# Mutating a minibinder against ribosomal protein bL9

The surface this binder covers on large ribosomal subunit protein bL9 from Desulfosudis oleivorans is made mostly of loops, with some helix and strand. It mixes charged side chains with aliphatic and aromatic ones.

Target sequence: MQVILMETVEALGLAGTEVKVAPGYARNFLFPRQKAMAATPANRRRMEQMRAKIELQIAKERGAAQEAAKKLEGVVCRISAKVSNEGRLYGSVTVGDIVEALAARDITVSKKMVLLRENIKEVGTYPVGIYLYKDVVPEISVEIVADEKAE

Starting minibinder, 93 residues: SEEFEKKVKEEATEFFLELAAELLGELPEDEEFIEQVANYLIHEFSKKLKKTIEELKDKGLEWEDEKEKFREEFTKEAKKIVKEKLESYEEEQ

Predicted starting complex, target first:
Amino acid sequence: MQVILMETVEALGLAGTEVKVAPGYARNFLFPRQKAMAATPANRRRMEQMRAKIELQIAKERGAAQEAAKKLEGVVCRISAKVSNEGRLYGSVTVGDIVEALAARDITVSKKMVLLRENIKEVGTYPVGIYLYKDVVPEISVEIVADEKAE
Amino acid sequence: SEEFEKKVKEEATEFFLELAAELLGELPEDEEFIEQVANYLIHEFSKKLKKTIEELKDKGLEWEDEKEKFREEFTKEAKKIVKEKLESYEEEQ
């Protein structure tokens, strides 16, 4: 189906453009999140009237994301965990734990921004991307260290 | 050329959107979790697409000859990603 993007979507195109998408992707992802609207004649006219405002909003969002990325550059999140003698955690480190660790450093991100493929179950240093905006994905280091006091 | 890259991006994107609609539609009705998975898949797709375009240019390969390999490789990876994210999600419930 044809949709009009209300924001730039990396794989689809720029805000204000029409793209062809699978109906399921539009219904399950784009429309509920107000990322696109159906490409009707009325919506095309609405988009034309809003184009300058949308372009300004995109520039503002990208600028804010770039500023937030500066705070994340080179960040190391240390998380202490109880481990076995072989360095395996008794539990795991989740997206939520990373969000909490960043919040303790006065860095606010939501869980959806944290690019963690699976929960961390061993000590070590793990590069984790933070998806702030299209092409604005700073990388932090998550260090999982043994909590020696917990023995 | 720009025409070559444009054609590759358009065809790959159409494939991705159909695959993503299928995979995201199978997820629990948790909007934040659905967005987590979507953001991860979009990022991984963009990386694989960029790498594929570079390989096609460097090796002089035709997209028509390589597109089914691209689709198969990404489908396998996307399903693995969704499975792993679902497992982590269920552990947190």
């Amino acid at each position: 189906m044809q949709v009009i993007l209300m924001e730039t979507v990396e794989a689809l195109g720029l805000a204000g453009t029409e793209v062809k998408v699978a109906p399921g992707y539009a219904r399950n992802f784009l429309f509920p999140r107000q990322k696109a609207m159906a490409a009707t004649p009325a919506n095309r006219r609405r988009m034309e009237q809003m184009r300058a405002k949308i372009e300004l909003q995109i520039a503002k969002e990208r600028g804010a994301a770039q500023e937030a990325a500066k705070k994340l550059e080179g960040v190391v999140c240390r998380i202490s965990a109880k481990v076995s003698n072989e360095g395996r955690l008794y539990g795991s480190v989740t997206v939520g734990d990373i969000v909490e660790a960043l919040a303790a450093r006065d860095i606010t991100v939501s869980k959806k921004m944290v690019l963690l493929r699976e929960n961390i179950k061993e000590v070590g240093t793990y590069p984790v991307g933070i998806y702030l905006y299209k092409d604005v994905v700073p990388e932090i280091s998550v260090e999982i260290v043994a909590d020696e006091k917990a023995e | 050329s720009e025409e070559f890259e444009k054609k590759v991006k358009e065809e790959a994107t159409e494939f991705f959107l159909e695959l993503a609609a299928e995979l995201l539609g199978e997820l629990p009705e948790d909007e934040e979790f659905i967005e987590q998975v979507a953001n991860y898949l979009i990022h991984e797709f963009s990386k694989k697409l960029k790498k594929t375009i570079e390989e096609l240019k460097d090796k002089g390969l035709e997209w028509e000859d390589e597109k089914e390999k691209f689709r198969e490789e990404f489908t396998k990876e996307a399903k693995k990603i969704v499975k792993e994210k679902l497992e982590s999600y269920e552990e947190e419930q």

Nothing here was measured in a lab: structures and outcomes alike are computed predictions. Each step mutates the parent, the best binder so far.

## p.Ile81Tyr

What does tyrosine do in place of Ile81, in helix 3?

It is predicted to impair binding, and the starting design stays. Neither version can be placed reliably on the target, so contacts offer no explanation.

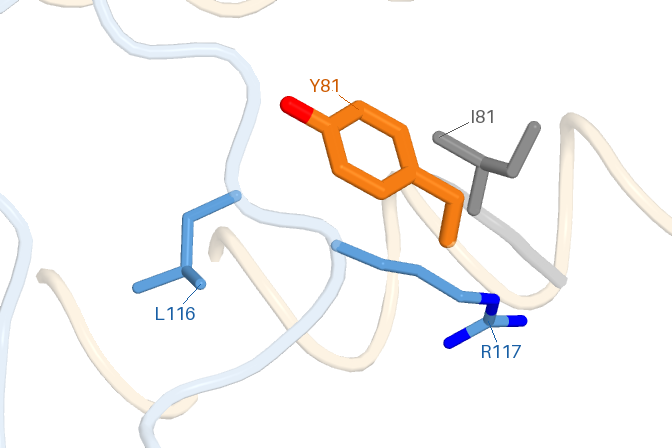
p.Ile81Tyr near target Leu116 and Arg117, with the old side chain gray, the new one orange and target residues blue. Throughout, dashed lines are the polar contacts of just the one model drawn; the description keeps to bonds found in a majority of the models.

## p.Glu31Tyr + p.Lys85Asp

How does an aromatic ring in helix 2 fare alongside a charge reversal in helix 3?

The pair scores below the parent and is dropped. Docking remains uncertain, and neither mutation can be singled out.

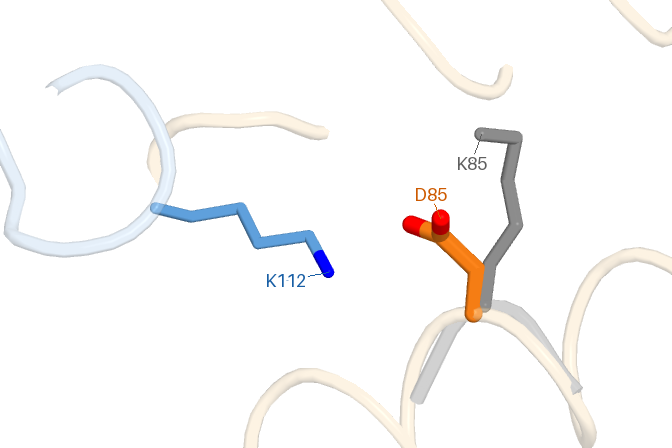
p.Lys85Asp near target Lys112, with the old binder laid onto the new pose.

## p.Tyr40Ser

What if Tyr40, in helix 2, shrinks to serine?

Predicted binding is impaired, so tyrosine stays. Serine offers much less packing surface, but without a dependable complex the cause is unclear.

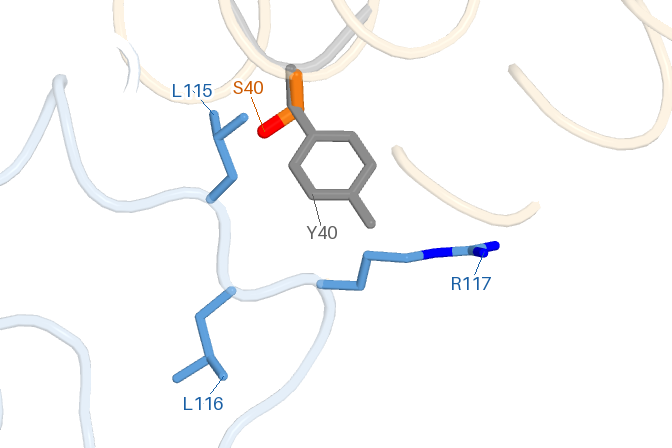
p.Tyr40Ser with target Leu115, Leu116 and Arg117.

## p.Glu44Asp

Does shortening Glu44, in helix 2, to aspartate matter?

It is predicted to improve binding, and this variant becomes the parent. The binder now has a credible position on the target, yet Asp44 makes no consistent contact there. The effect may be indirect; the contacts do not explain it.

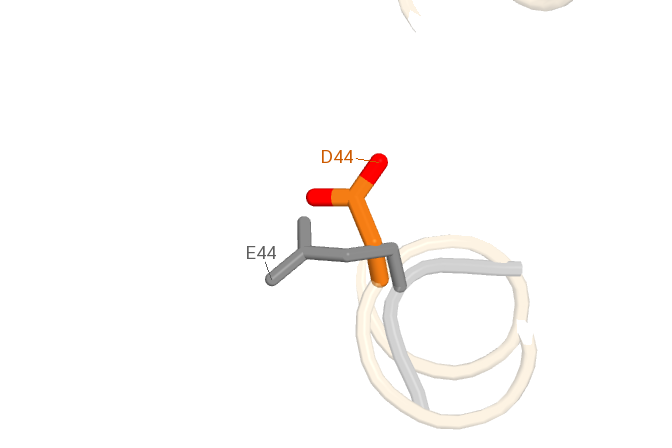
p.Glu44Asp, with no target residue close enough to draw.

## p.Ile81Trp + p.Glu92Leu

What follows from putting tryptophan and leucine into helix 3?

The variant scores far below the parent and is discarded. Ile81 had rested against target Arg117, while Glu92 touched target Thr94 and hydrogen-bonded to target Asn119. Docking becomes unreliable, perhaps through tryptophan's bulk, the leucine side chain's inability to hydrogen-bond, or both.

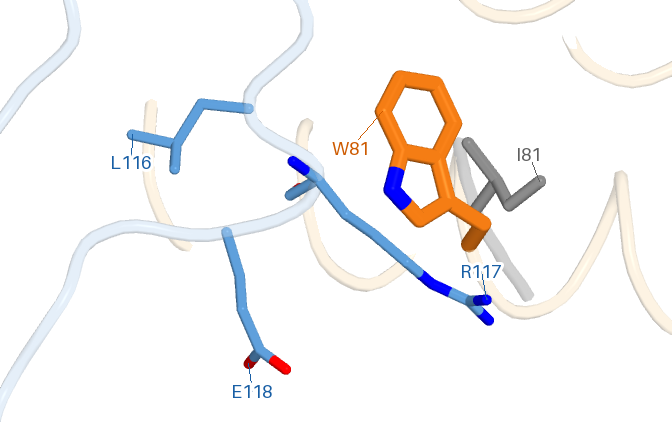
p.Ile81Trp laid onto the parent's pose, with target Leu116, Arg117 and Glu118.

## p.Leu17Phe + p.Gln36Glu

How do phenylalanine in helix 1 and glutamate in helix 2 fare together?

They are predicted to impair binding and are not kept. In the parent, Leu17 nestles among target Leu12, Val21 and Tyr25, and Gln36 lies against target Lys111 and Lys112. An acid would seem to suit those lysines, yet the variant has no clear placement. Crowding by the ring is possible but unproven.

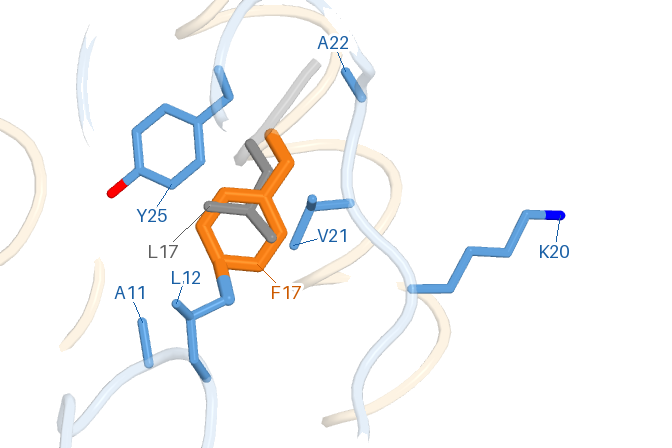
p.Leu17Phe with target Leu12, Val21, Ala22 and Tyr25.

## p.Glu84Tyr

What happens when tyrosine replaces Glu84 in helix 3?

The design scores below the parent, which stays. Glu84 formed a salt bridge with target Arg117 while sitting near the like-charged target Glu118. Tyrosine leaves the docking uncertain, suggesting that the attraction outweighed the repulsion.

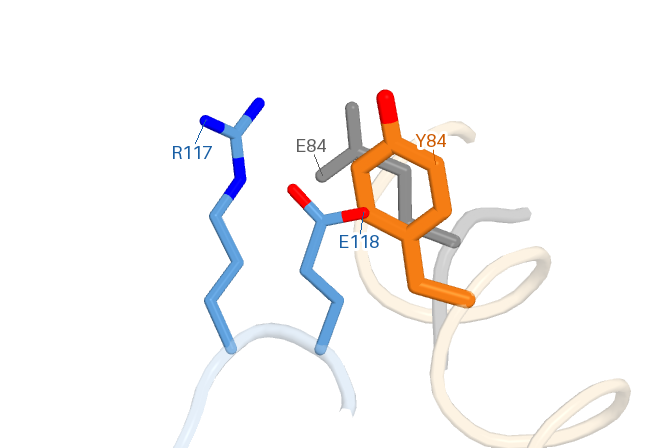
p.Glu84Tyr with target Arg117 and Glu118.

## p.Ile81Met

How does flexible methionine compare with branched Ile81?

Methionine is predicted to impair binding and is rejected. Isoleucine lay against target Arg117, whereas the variant has no dependable placement. Since tyrosine also scored lower, as did the pair containing tryptophan, isoleucine's compact shape may matter.

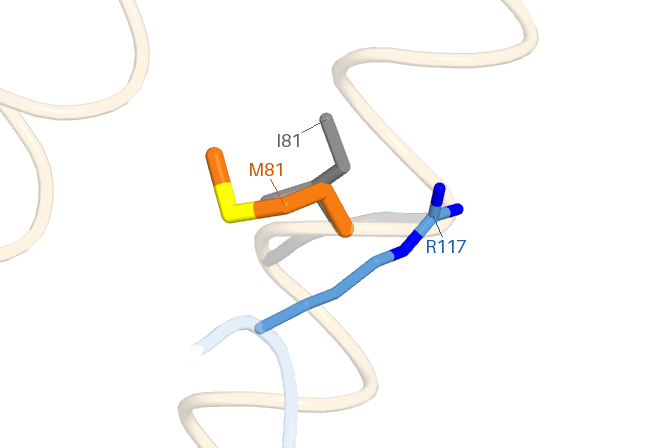
p.Ile81Met beside target Arg117.

## p.Ala38Val + p.Tyr40Phe

What comes of enlarging Ala38 and removing the hydroxyl of Tyr40, both in helix 2?

The result scores far below the parent and is set aside. Ala38 had touched target Phe29, and Tyr40 had covered target Leu115, Leu116 and Arg117; now the complex is uncertain. Valine is bulkier and less suited to helices than alanine, but this step cannot separate the mutations.

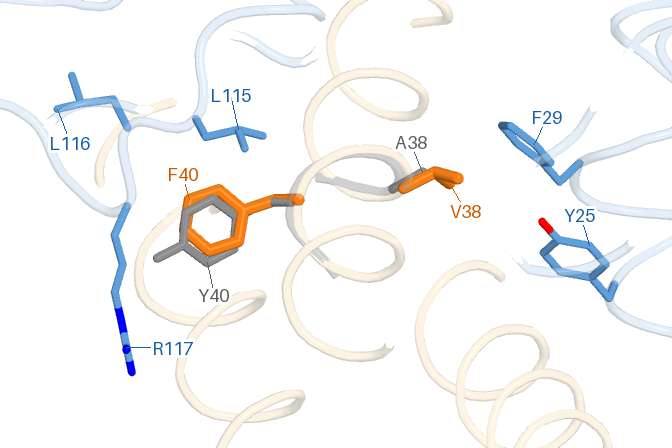
p.Ala38Val + p.Tyr40Phe with target Tyr25, Phe29 and Leu115 to Arg117.

## p.Ile42Phe + p.Lys80Glu

What do phenylalanine in helix 2 and glutamate in helix 3 do together?

Predicted binding is about unchanged, and the parent stays. Ile42 touched target Glu10, whereas Phe42 finds no lasting partner. Glu80 removes a positive charge near target Arg117 but only grazes that residue. A loss and a gain may cancel, or both may be unimportant.

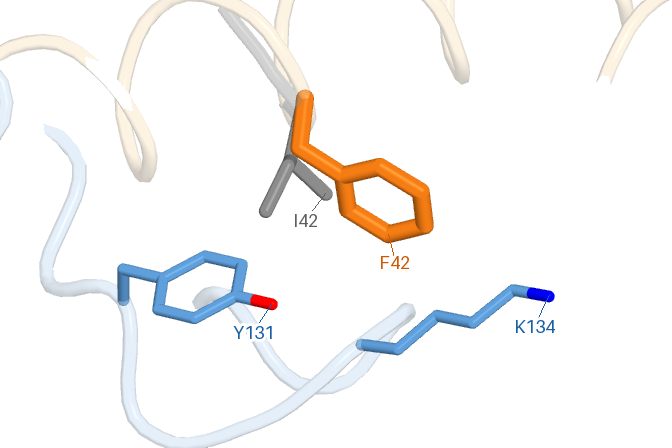
p.Ile42Phe near target Tyr131 and Lys134, with the old binder laid onto the new pose.

## p.His43Gln + p.Lys80Asn

What if amides replace His43 in helix 2 and Lys80 in helix 3?

The pair is predicted to impair binding greatly and is dropped. His43 had fitted against target Leu115 and Val137, Lys80 sat near target Arg117, and the variant no longer docks convincingly. Losing Lys80 was tolerated in the previous step, so suspicion falls on the missing histidine ring, though neither mutation is isolated.

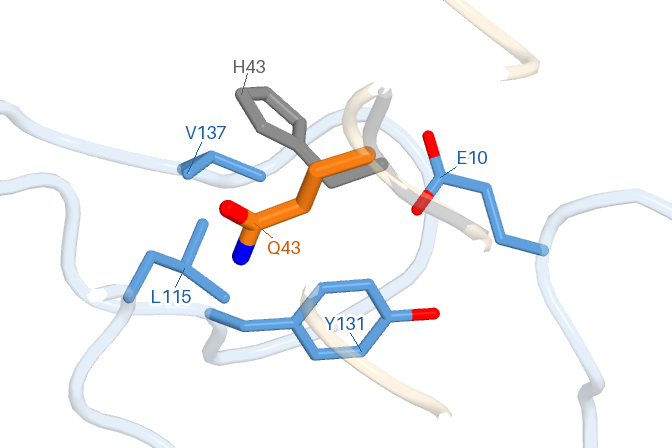
p.His43Gln laid onto the parent's pose, with target Glu10, Leu115, Tyr131 and Val137.

## p.Ser88Thr

Does adding a methyl group to Ser88, in helix 3, make a difference?

Threonine scores below the parent, so serine stays. Ser88 hydrogen-bonded to the backbone of target Asn119. Threonine keeps a hydroxyl, yet placement becomes doubtful; its branch may hinder the close approach that bond needs.

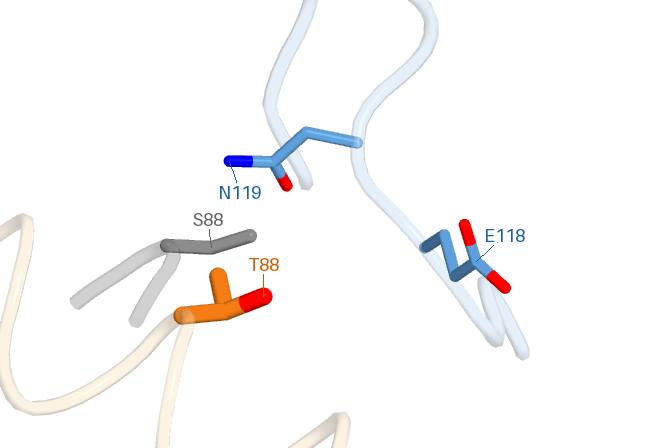
p.Ser88Thr with target Glu118 and Asn119.

## p.Glu32Gln

What is the effect of turning Glu32, in helix 2, into its amide?

Predicted binding is sharply impaired, and the parent stands. Glu32 lay against target Lys111, while the variant has no reliable docking. The two side chains are similar in size, so attraction to the lysine probably matters, even without a salt bridge in the parent.

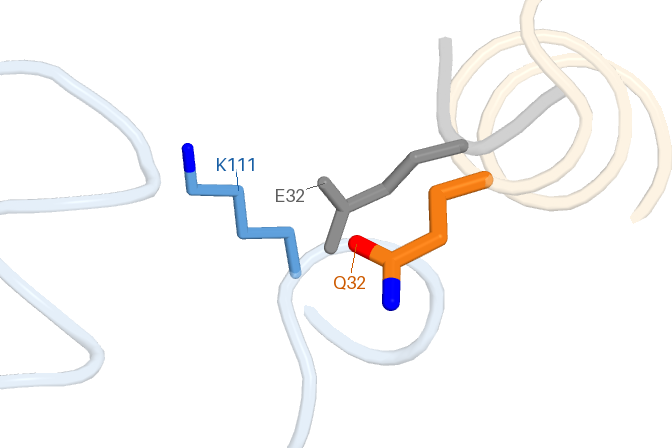
p.Glu32Gln beside target Lys111.

## p.Ala21Asp + p.Glu84Asp

How do two aspartates, in helices 1 and 3, affect the design?

It scores above the parent, and both are carried forward. Asp21 keeps alanine's contacts with target Gly24 and Tyr25, adding hydrogen bonds to that tyrosine's backbone and to target Asn28. Asp84, like glutamate, bridges to target Arg117 near target Glu118. The new bonds are a plausible cause, since carboxylates are good acceptors, but neither mutation is tested alone.

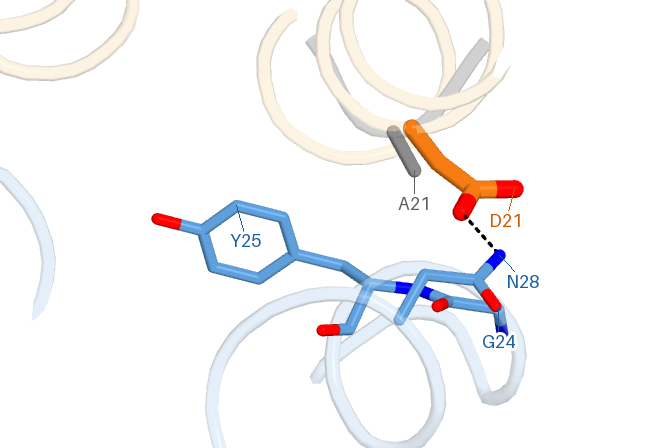
p.Ala21Asp with target Gly24, Tyr25 and Asn28.

## p.Leu17Ser

What happens when Leu17, in helix 1, becomes a small, polar serine?

The mutation is predicted to improve binding greatly and joins the parent. Ser17 gives up target Leu12, still touches target Val21 and Tyr25, and hydrogen-bonds to the backbone of target Ala22. A small polar group seems to suit this spot better than bulk, consistent with the earlier pair containing Phe17.

Elsewhere, binder Glu14 now meets target Lys20, and binder Glu31 and Glu32 form salt bridges with target Arg33 and Lys111, respectively. Hydrogen bonds disappear between binder Asp21 and the target Tyr25 backbone, and between binder Ser46 and target Glu10. The gain may therefore partly reflect a resettling of the binder.

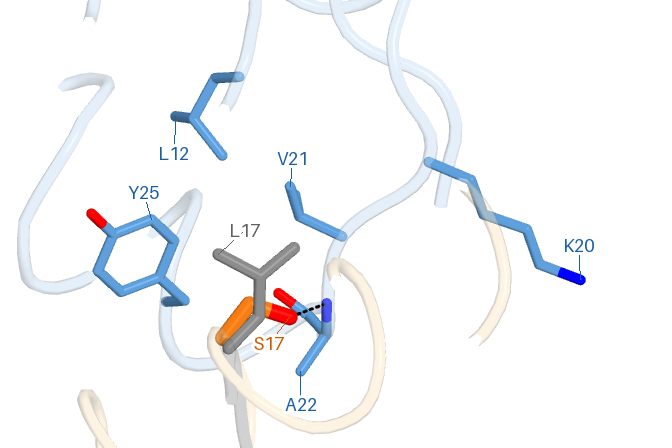
p.Leu17Ser with target Leu12, Lys20, Val21, Ala22 and Tyr25.

## p.Gln36Met

How does methionine fare in place of Gln36, in helix 2?

It scores about level with the parent and is not adopted. Met36 keeps glutamine's contacts with target Lys111 and Lys112 and also reaches target Val95. The extra hydrophobic contact apparently brings no net benefit.

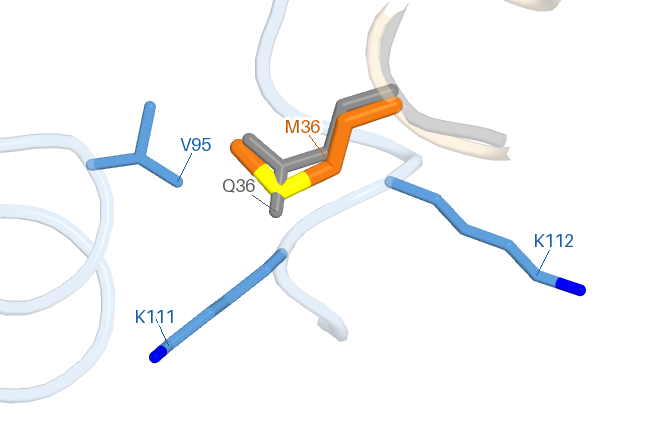
p.Gln36Met with target Val95, Lys111 and Lys112.

## p.Tyr40Phe

What does removing the hydroxyl of Tyr40 do by itself?

Predicted binding hardly changes, and tyrosine stays. Either ring covers target Leu115, Leu116 and Arg117, so the hydroxyl looks dispensable. This points toward p.Ala38Val in the earlier pair's large drop, although the parent has since changed.

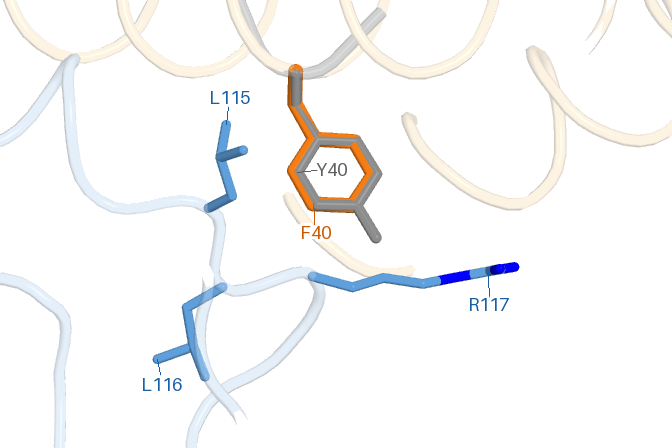
p.Tyr40Phe with target Leu115, Leu116 and Arg117.

## What bL9 wants from a binder

The best design carries p.Leu17Ser + p.Ala21Asp + p.Glu44Asp + p.Glu84Asp. It scores far above the start, and its interface is predicted with confidence.

Final sequence: SEEFEKKVKEEATEFFSELADELLGELPEDEEFIEQVANYLIHDFSKKLKKTIEELKDKGLEWEDEKEKFREEFTKEAKKIVKDKLESYEEEQ

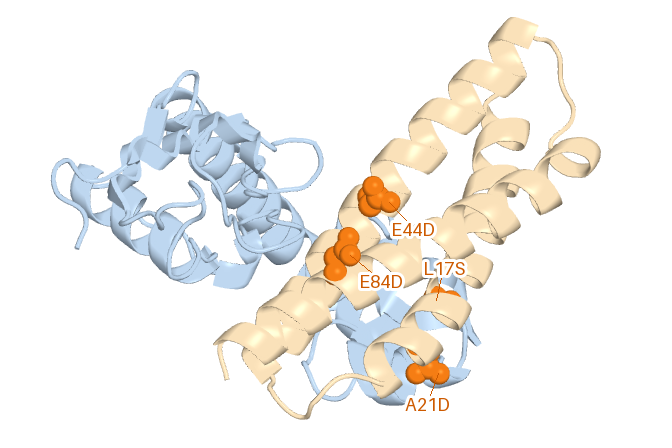
The final complex, with the target pale blue, the binder pale orange and side chains that differ from the start as orange spheres.

In helix 1, the predictions favor short hydrogen-bonding side chains: serine at 17 for the backbone of target Ala22 and, less certainly, aspartate at 21 for target Asn28.

In helix 2, they favor an acid at 32 facing target Lys111, flanked by binder Glu31 and Glu35, which also pair with basic target residues. An aromatic ring at 40 suits target Leu115 to Arg117. Paired mutations suggest keeping alanine at 38 against target Phe29 and histidine at 43 against target Leu115 and Val137. Aspartate is preferred at 44 for unexplained reasons, while 36 tolerates methionine.

In helix 3, they favor isoleucine at 81 and an acid at 84 around target Arg117, with serine at 88 and possibly glutamate at 92 hydrogen-bonding to target Asn119.

The predictions argue against removing the charge at 32 or 84, and against larger side chains at 17, 81, 88 and probably 38. Overall, they reward compact fit and well-placed polar groups over added hydrophobic bulk.